Student: The target is a Mrr domain-containing type IV restriction endonuclease from Massilia sp. KIM, possibly just one domain of it: MAQQREGSAVADEENDHDQFAASLLALTLIRNGYLTQKEVRVGRGRTADLLVSKEMQDGSVDRFAVELKWVSSPTQVQQIGEDLLAQRKALSALLGIPVYGAFVIGDGSEVQVDAELESRMLYSPEDMRVLTLQPT

The starting binder is a nanobody, numbered sequentially along its chain: EVQLVESGGGLVQPGGSLRLSCAASDYTISDFIVGWYRQAPGKGREFVAAINEYGYTDYADSVKGRFTISRDNSKNTVYLQMNSLRAEDTAVYYCAAYALYEPPNVYWGQGTQVTVSS

The two are predicted to dock like this:
Amino acid sequence: MAQQREGSAVADEENDHDQFAASLLALTLIRNGYLTQKEVRVGRGRTADLLVSKEMQDGSVDRFAVELKWVSSPTQVQQIGEDLLAQRKALSALLGIPVYGAFVIGDGSEVQVDAELESRMLYSPEDMRVLTLQPT
Amino acid sequence: EVQLVESGGGLVQPGGSLRLSCAASDYTISDFIVGWYRQAPGKGREFVAAINEYGYTDYADSVKGRFTISRDNSKNTVYLQMNSLRAEDTAVYYCAAYALYEPPNVYWGQGTQVTVSS
Repeated sequence: MAQQREGSAVADEENDHDQFAASLLALTLIRNGYLTQKEVRVGRGRTADLLVSKEMQDGSVDRFAVELKWVSSPTQVQQIGEDLLAQRKALSALLGIPVYGAFVIGDGSEVQVDAELESRMLYSPEDMRVLTLQPT
Repeated sequence: EVQLVESGGGLVQPGGSLRLSCAASDYTISDFIVGWYRQAPGKGREFVAAINEYGYTDYADSVKGRFTISRDNSKNTVYLQMNSLRAEDTAVYYCAAYALYEPPNVYWGQGTQVTVSS
């Protein structure tokens, strides 16, 4: 097994859980008629975890980004939520579209998602418990 | 450009089984989400099943327990096993491949007819 630094091992685990959760969210969004793209470069060195769009029946386009953040436990959601909200607002201003958030918790079996994101999902994936993220 | 070819459709009696295949020959789809859709005459296209790049699946309520989607990345192919077929399953079945790591797009096959009739 290759030598690993402590910080490197944590970063690898965060990326793995975020990628898995993004792929489960993409599966549910595609069923609801959305196109999705993972790991989208959006300018100024920023990357959105998902970019999502759907042409609605009235001809408008429902387009938004999703930002995933891994945390080791539910208590960290409150601790870092305000900083991430500011970062998401800045990303939304850069993109000109809404940015919704989700926290991927622990082993990735639990995800807390903004109500706006949850409302666009038809169901919770069987292998992931999806909860509504509390407003800050 | 991704080109998808469906096969395995046909005429079958109620209660019968068919296995559909969706293959790509000139482009690897192992990191795509792949879905099956169907369209009956005079109706819109409806979702049937999908499988993501990790192998996780989703099904329309109308087919749960009867249909199974699977993928074999070594053959660059996605399958839809259809059991306990009913007359209302009669439709043209299309596979769709959703690119995840390039600009959002969906690639469609040409469709394969499934007819469930006495």

Where does it sit?

Tutor: Every structure and outcome here is computed, and none is measured. The nanobody's CDR2 lies along a helical target surface that includes F20, S23, L24, L27 and R31. Its CDR3 follows the target strand from L35 to K38. The starting design is our first reference, meaning the best so far.

Student: Binder N52 hydrogen-bonds to the backbone of target S23 and touches L27, while binder N105 grazes L35. What does N52L+N105K do?

Tutor: It is predicted to weaken binding. The pose shifts, L52 rests against target S23, L24 and L27, and K105 finds no steady partner. Losing the hydrogen bond may matter, since leucine's side chain cannot make one, but the swaps are not separated.

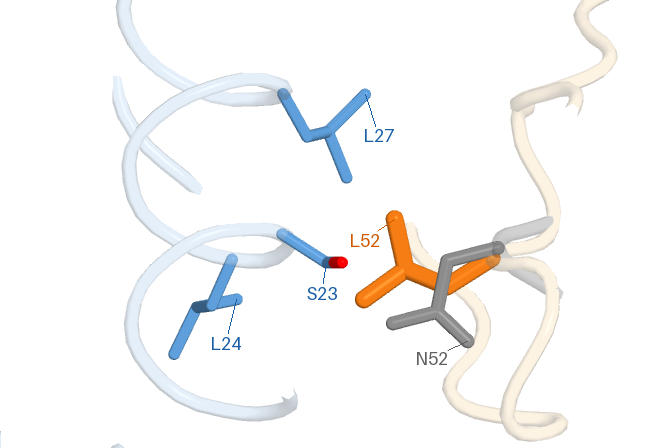
N52L by target S23, L24 and L27, with the old binder overlaid on the new pose, the old side chain gray, the new orange and target residues blue. Only one of the repeated predictions is pictured each time, with dashes for its possible hydrogen bonds; the text follows the consensus of the predictions, so the two can differ.

Student: Binder Y98 covers target I30 and L35, and Y101 hydrogen-bonds to K38. How about Y98L+Y101D?

Tutor: This variant is predicted to bind far worse. Its placement is too uncertain to read contacts from, so neither swap can be singled out.

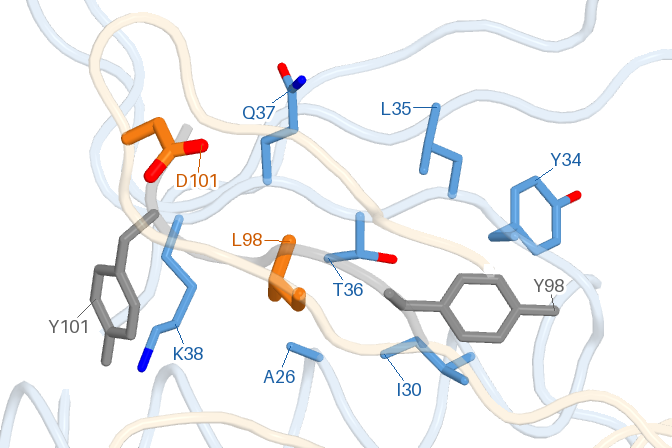
Y98L+Y101D near target I30, L35 and K38.

Student: Next is E53D+P103E. Binder E53 hydrogen-bonds to target S23 and forms a salt bridge with K38; P103 just brushes Q37.

Tutor: The pair is predicted to strengthen binding and becomes the reference. D53 keeps the glutamate's interactions, E103 stays peripheral, and binder N52 and P104 now lean on target S23 and T36, respectively. The shorter acid may seat CDR2 more snugly, though either swap could be responsible.

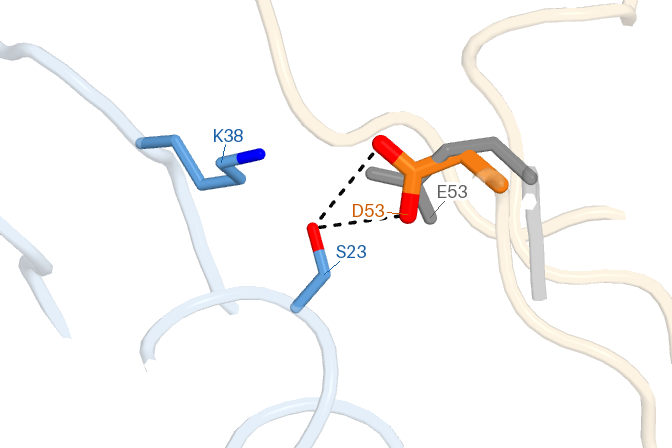
E53D beside target S23 and K38.

Student: And I51W+D58Y? Binder I51 hardly reaches target L27, while D58 touches L27 and pairs with R31.

Tutor: Binding is predicted to weaken greatly. Y58 spreads over target L27, R31, S124 and P125 and hydrogen-bonds to the S124 backbone, but the salt bridge is gone. W51 makes no lasting target contact. The lost charge or the added bulk could be the cost.

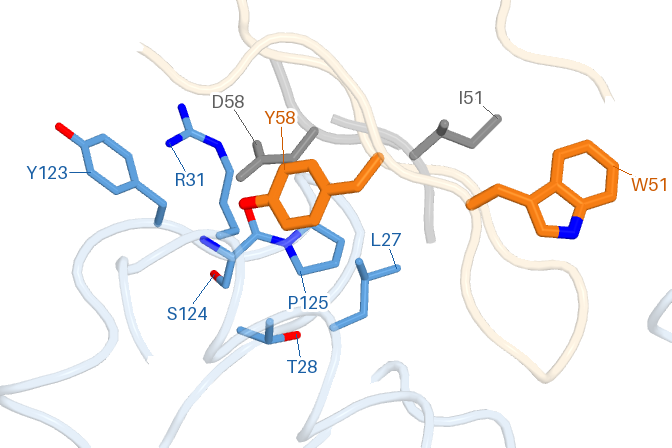
I51W+D58Y near target L27, R31, S124 and P125.

Student: What about N52D+Y101W, replacing the binder's hydrogen-bond partners for the target's S23 backbone and K38?

Tutor: That is predicted to bind much worse. In a shifted pose, D52 bonds to target S23 and K38, binder D53 loses S23, and W101 lies against target L51, R63, L95 and I97. These new contacts apparently fail to make up for the original arrangement.

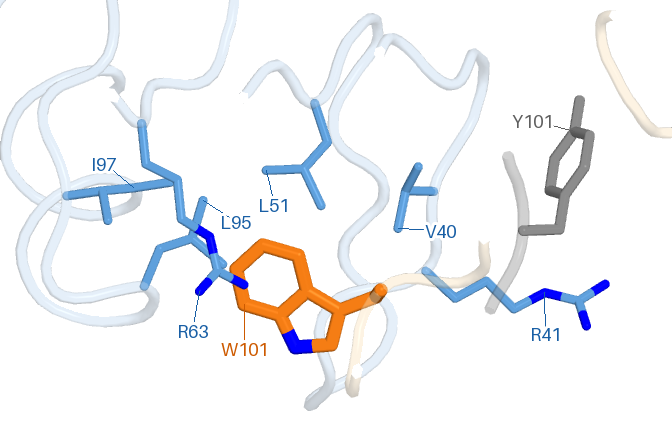
Y101W near target L51, R63, L95 and I97, with the old binder overlaid.

Student: Binder N105 skims target L35. What happens with N105R?

Tutor: Predicted binding is essentially unchanged. Arginine also only skims L35, so this position probably contributes little.

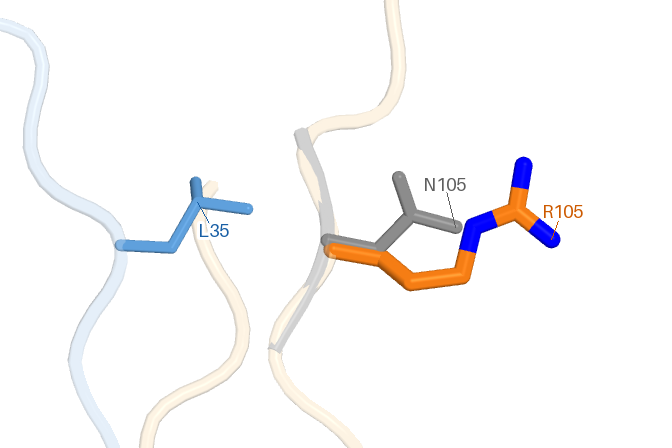
N105R beside target L35.

Student: And A99S, where the binder's alanine scarcely meets target T36?

Tutor: It is predicted to bind about as well as the reference. Serine stays equally distant, and its hydroxyl gains no target partner.

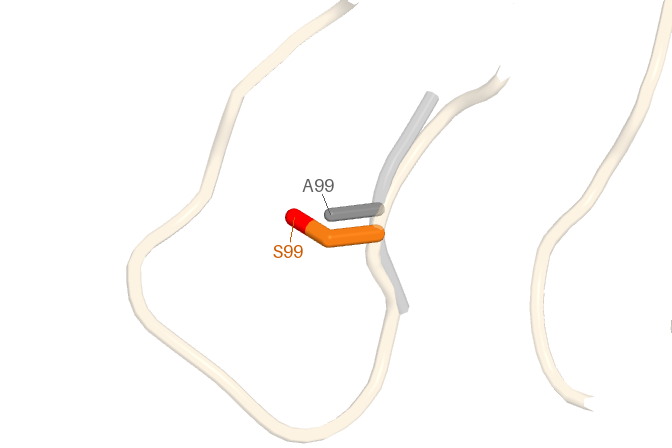
A99S, with no target residue near enough to draw.

Student: Binder L100 lies against target K38, and their backbones are hydrogen-bonded. What does L100F do?

Tutor: The swap is predicted to weaken binding. F100 still touches K38, but the pose moves, the backbone bond disappears and binder Y101 loses its bond to K38. The ring seems to fit poorly against this strand.

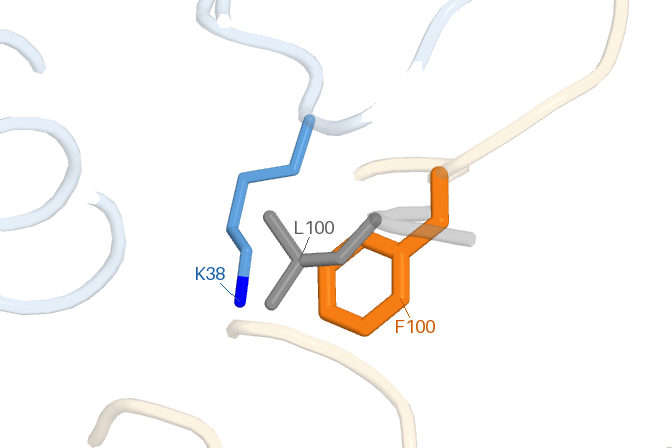
L100F beside target K38, with the old binder overlaid.

Student: Binder D53 engages target S23 and K38. How does D53L fare?

Tutor: It is predicted to bind far worse. Leucine merely touches S23, and binder N52 loses its hold on that serine too. Leucine is close to aspartate in size, so the missing carboxylate is the likely cause.

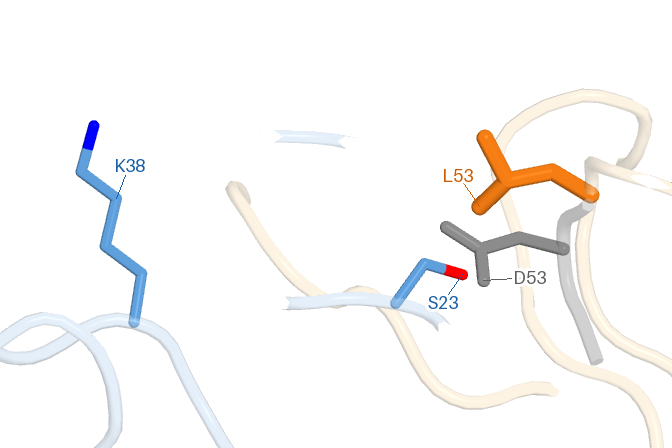
D53L near target S23 and K38.

Student: Then Y101G+E103S? Binder Y101 rests on and bonds to target K38, and E103 grazes Q37.

Tutor: No real change in binding is predicted. G101 makes a backbone bond with K38 as binder L100 loses its own, and S103's backbone bonds to target Q37. Backbone contacts may be compensating for the missing ring.

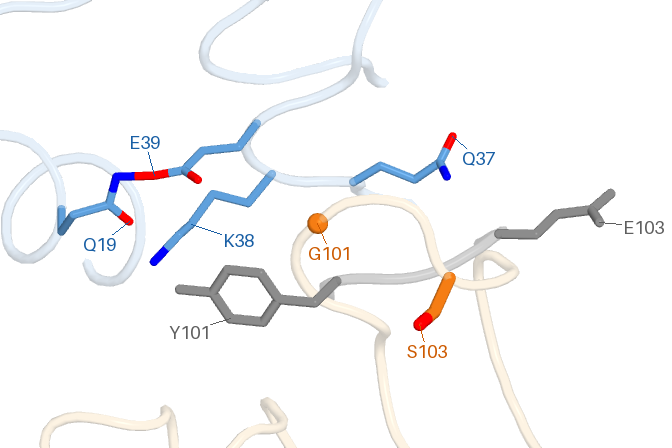
Y101G+E103S near target Q37, K38 and E39.

Student: Binder Y98 sits on target I30 and L35, and P104 runs along L35, T36 and Q37. What of Y98S+P104W?

Tutor: Together they are predicted to weaken binding. The pose shifts, S98 makes only faint contacts, and W104 moves to target L51 and R63. Binder L100 and Y101 lose their bonds to K38. Uncovering the hydrophobic I30 and L35 patch plausibly hurts, as might replacing the rigid proline.

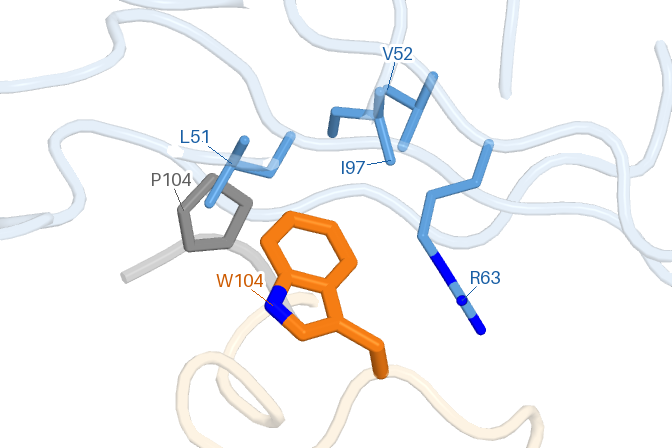
P104W near target L51 and R63, with the old binder overlaid.

Student: What about D53Y, again replacing the binder's acid beside target S23 and K38?

Tutor: It is predicted to weaken binding sharply. Y53 touches S23 and bonds to it through its own backbone, but the salt bridge goes, as does binder N52's bond to S23. As with leucine, an uncharged side chain seems a poor match here.

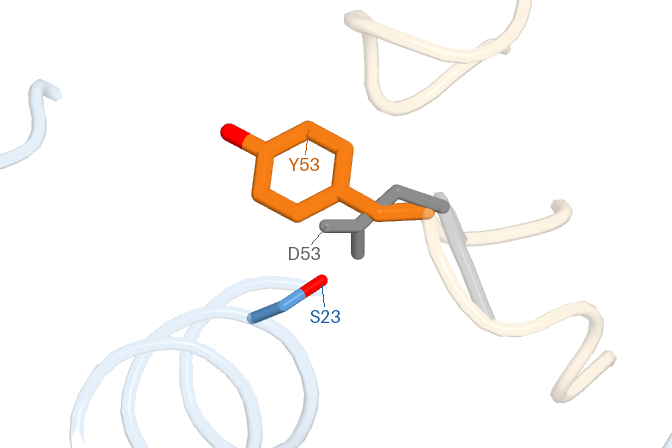
D53Y beside target S23, with the old binder overlaid.

Student: Binder Y56 lies against target F20 and L24. And Y56Q?

Tutor: The variant is predicted to bind about equally well. Glutamine reaches the same residues, suggesting that this contact needs no aromatic ring.

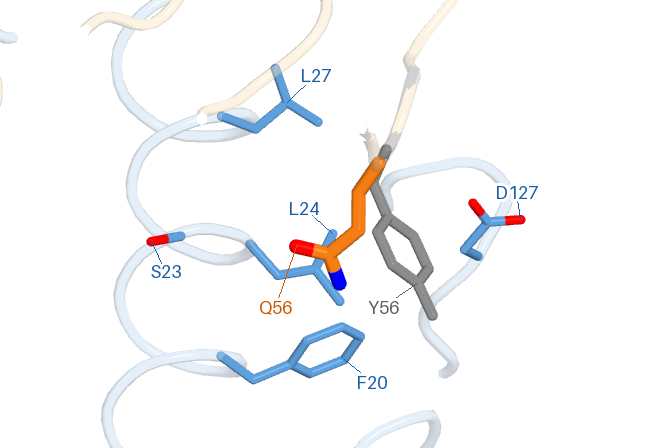
Y56Q near target F20 and L24.

Student: What does A99P do to that binder alanine at the fringe of target T36?

Tutor: It is predicted to strengthen binding and becomes the reference. Proline itself hardly touches the target. Elsewhere, binder Y56 bonds to the target's D107 backbone and binder K64 meets E126, while D53 loses its salt bridge. The contacts do not clearly explain the gain; proline may stiffen CDR3 in a useful shape.

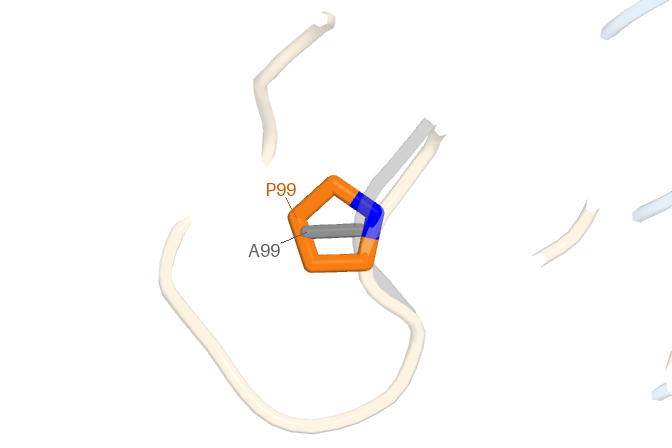
A99P, with no target residue near enough to draw.

Student: Binder Y54 touches target Q19, F20 and S23 and bonds to F20's backbone. Y59's backbone bonds to R31. How about Y54W+Y59W?

Tutor: Predicted binding stays about level. W54 covers target D16, Q19 and F20, W59 only brushes R31, and D53's salt bridge returns. Gains and losses may cancel.

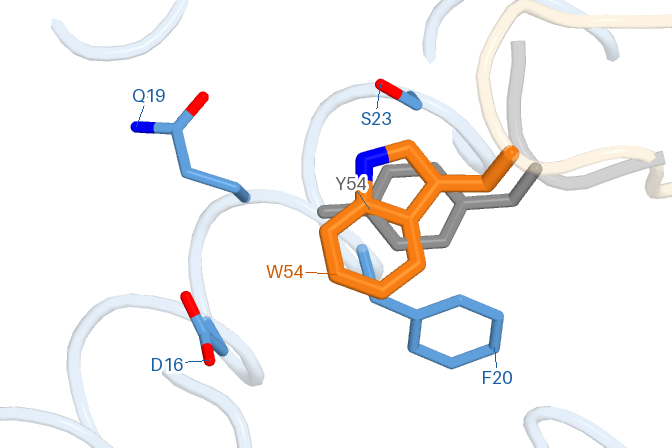
Y54W near target D16, Q19, F20 and S23.

Student: And Y54Q, taking that tyrosine away from target Q19, F20 and S23?

Tutor: It too is predicted to leave binding much the same. Glutamine only grazes F20 and S23, and D53 again pairs with K38. The ring appears dispensable.

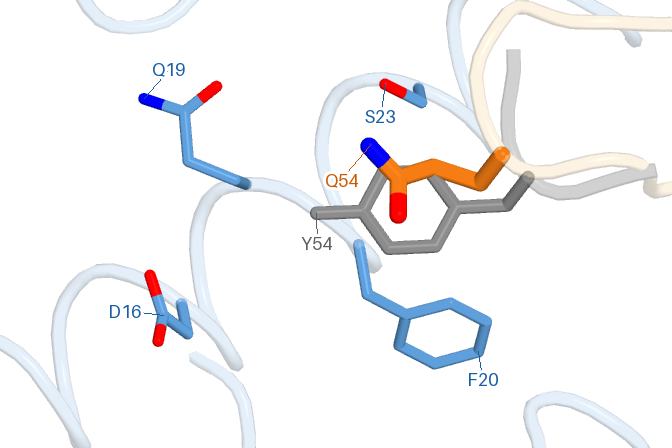
Y54Q near target F20 and S23.

Student: Binder D58 pairs with target R31 and touches P125. What does D58E do?

Tutor: It is predicted to bind about as well. E58 touches target L27, R31 and P125 and hydrogen-bonds to T28, perhaps offsetting the loss of the salt bridge and of binder Y59's bond to R31.

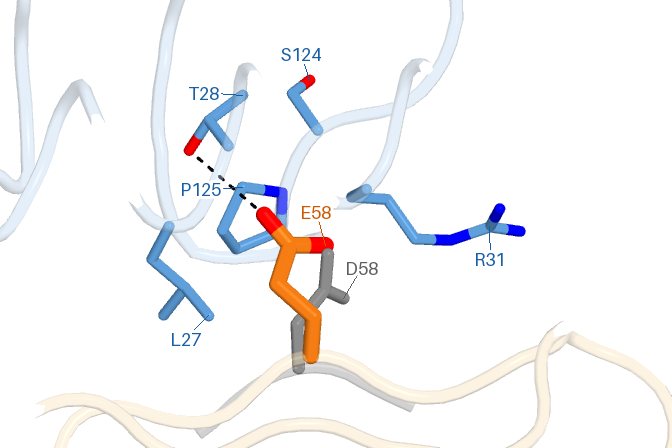
D58E near target L27, T28, R31 and P125.

Student: Which design is best overall?

Tutor: The one carrying E53D+A99P+P103E, which is predicted to bind far better than the start, with a confidently modelled interface: EVQLVESGGGLVQPGGSLRLSCAASDYTISDFIVGWYRQAPGKGREFVAAINDYGYTDYADSVKGRFTISRDNSKNTVYLQMNSLRAEDTAVYYCAAYPLYEEPNVYWGQGTQVTVSS

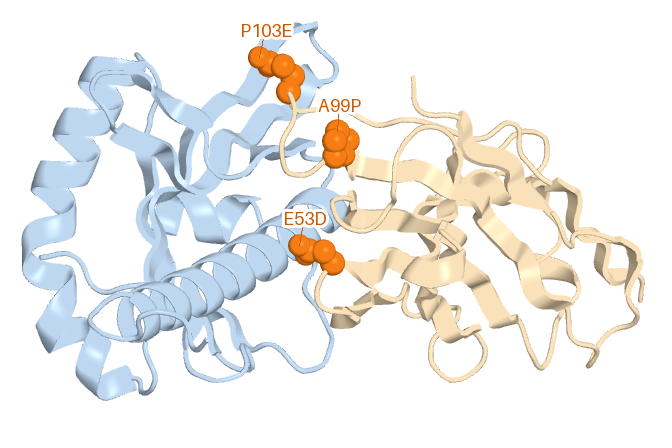
The final complex, with the target pale blue, the binder pale orange and side chains that differ from the start as orange spheres.

Student: So what does this target want from a binder?

Tutor: Most clearly, the predictions favor an acid at binder position 53, hydrogen-bonded to target S23 and near K38, though the salt bridge comes and goes. Avoid leucine or tyrosine there. In CDR3 they favor proline at 99 and leucine over phenylalanine at 100, keeping a backbone bond to the target strand.

Less certainly, since the evidence includes paired swaps, they favor N52 beside target S23, either acid at 58 near R31, and Y98 and P104 over the surface around L35. Binder positions 54, 56 and 105 look tolerant, and 101 accepts glycine alongside S103. Be wary of tryptophan at 51, 101 or 104: each appears in a variant predicted to bind worse.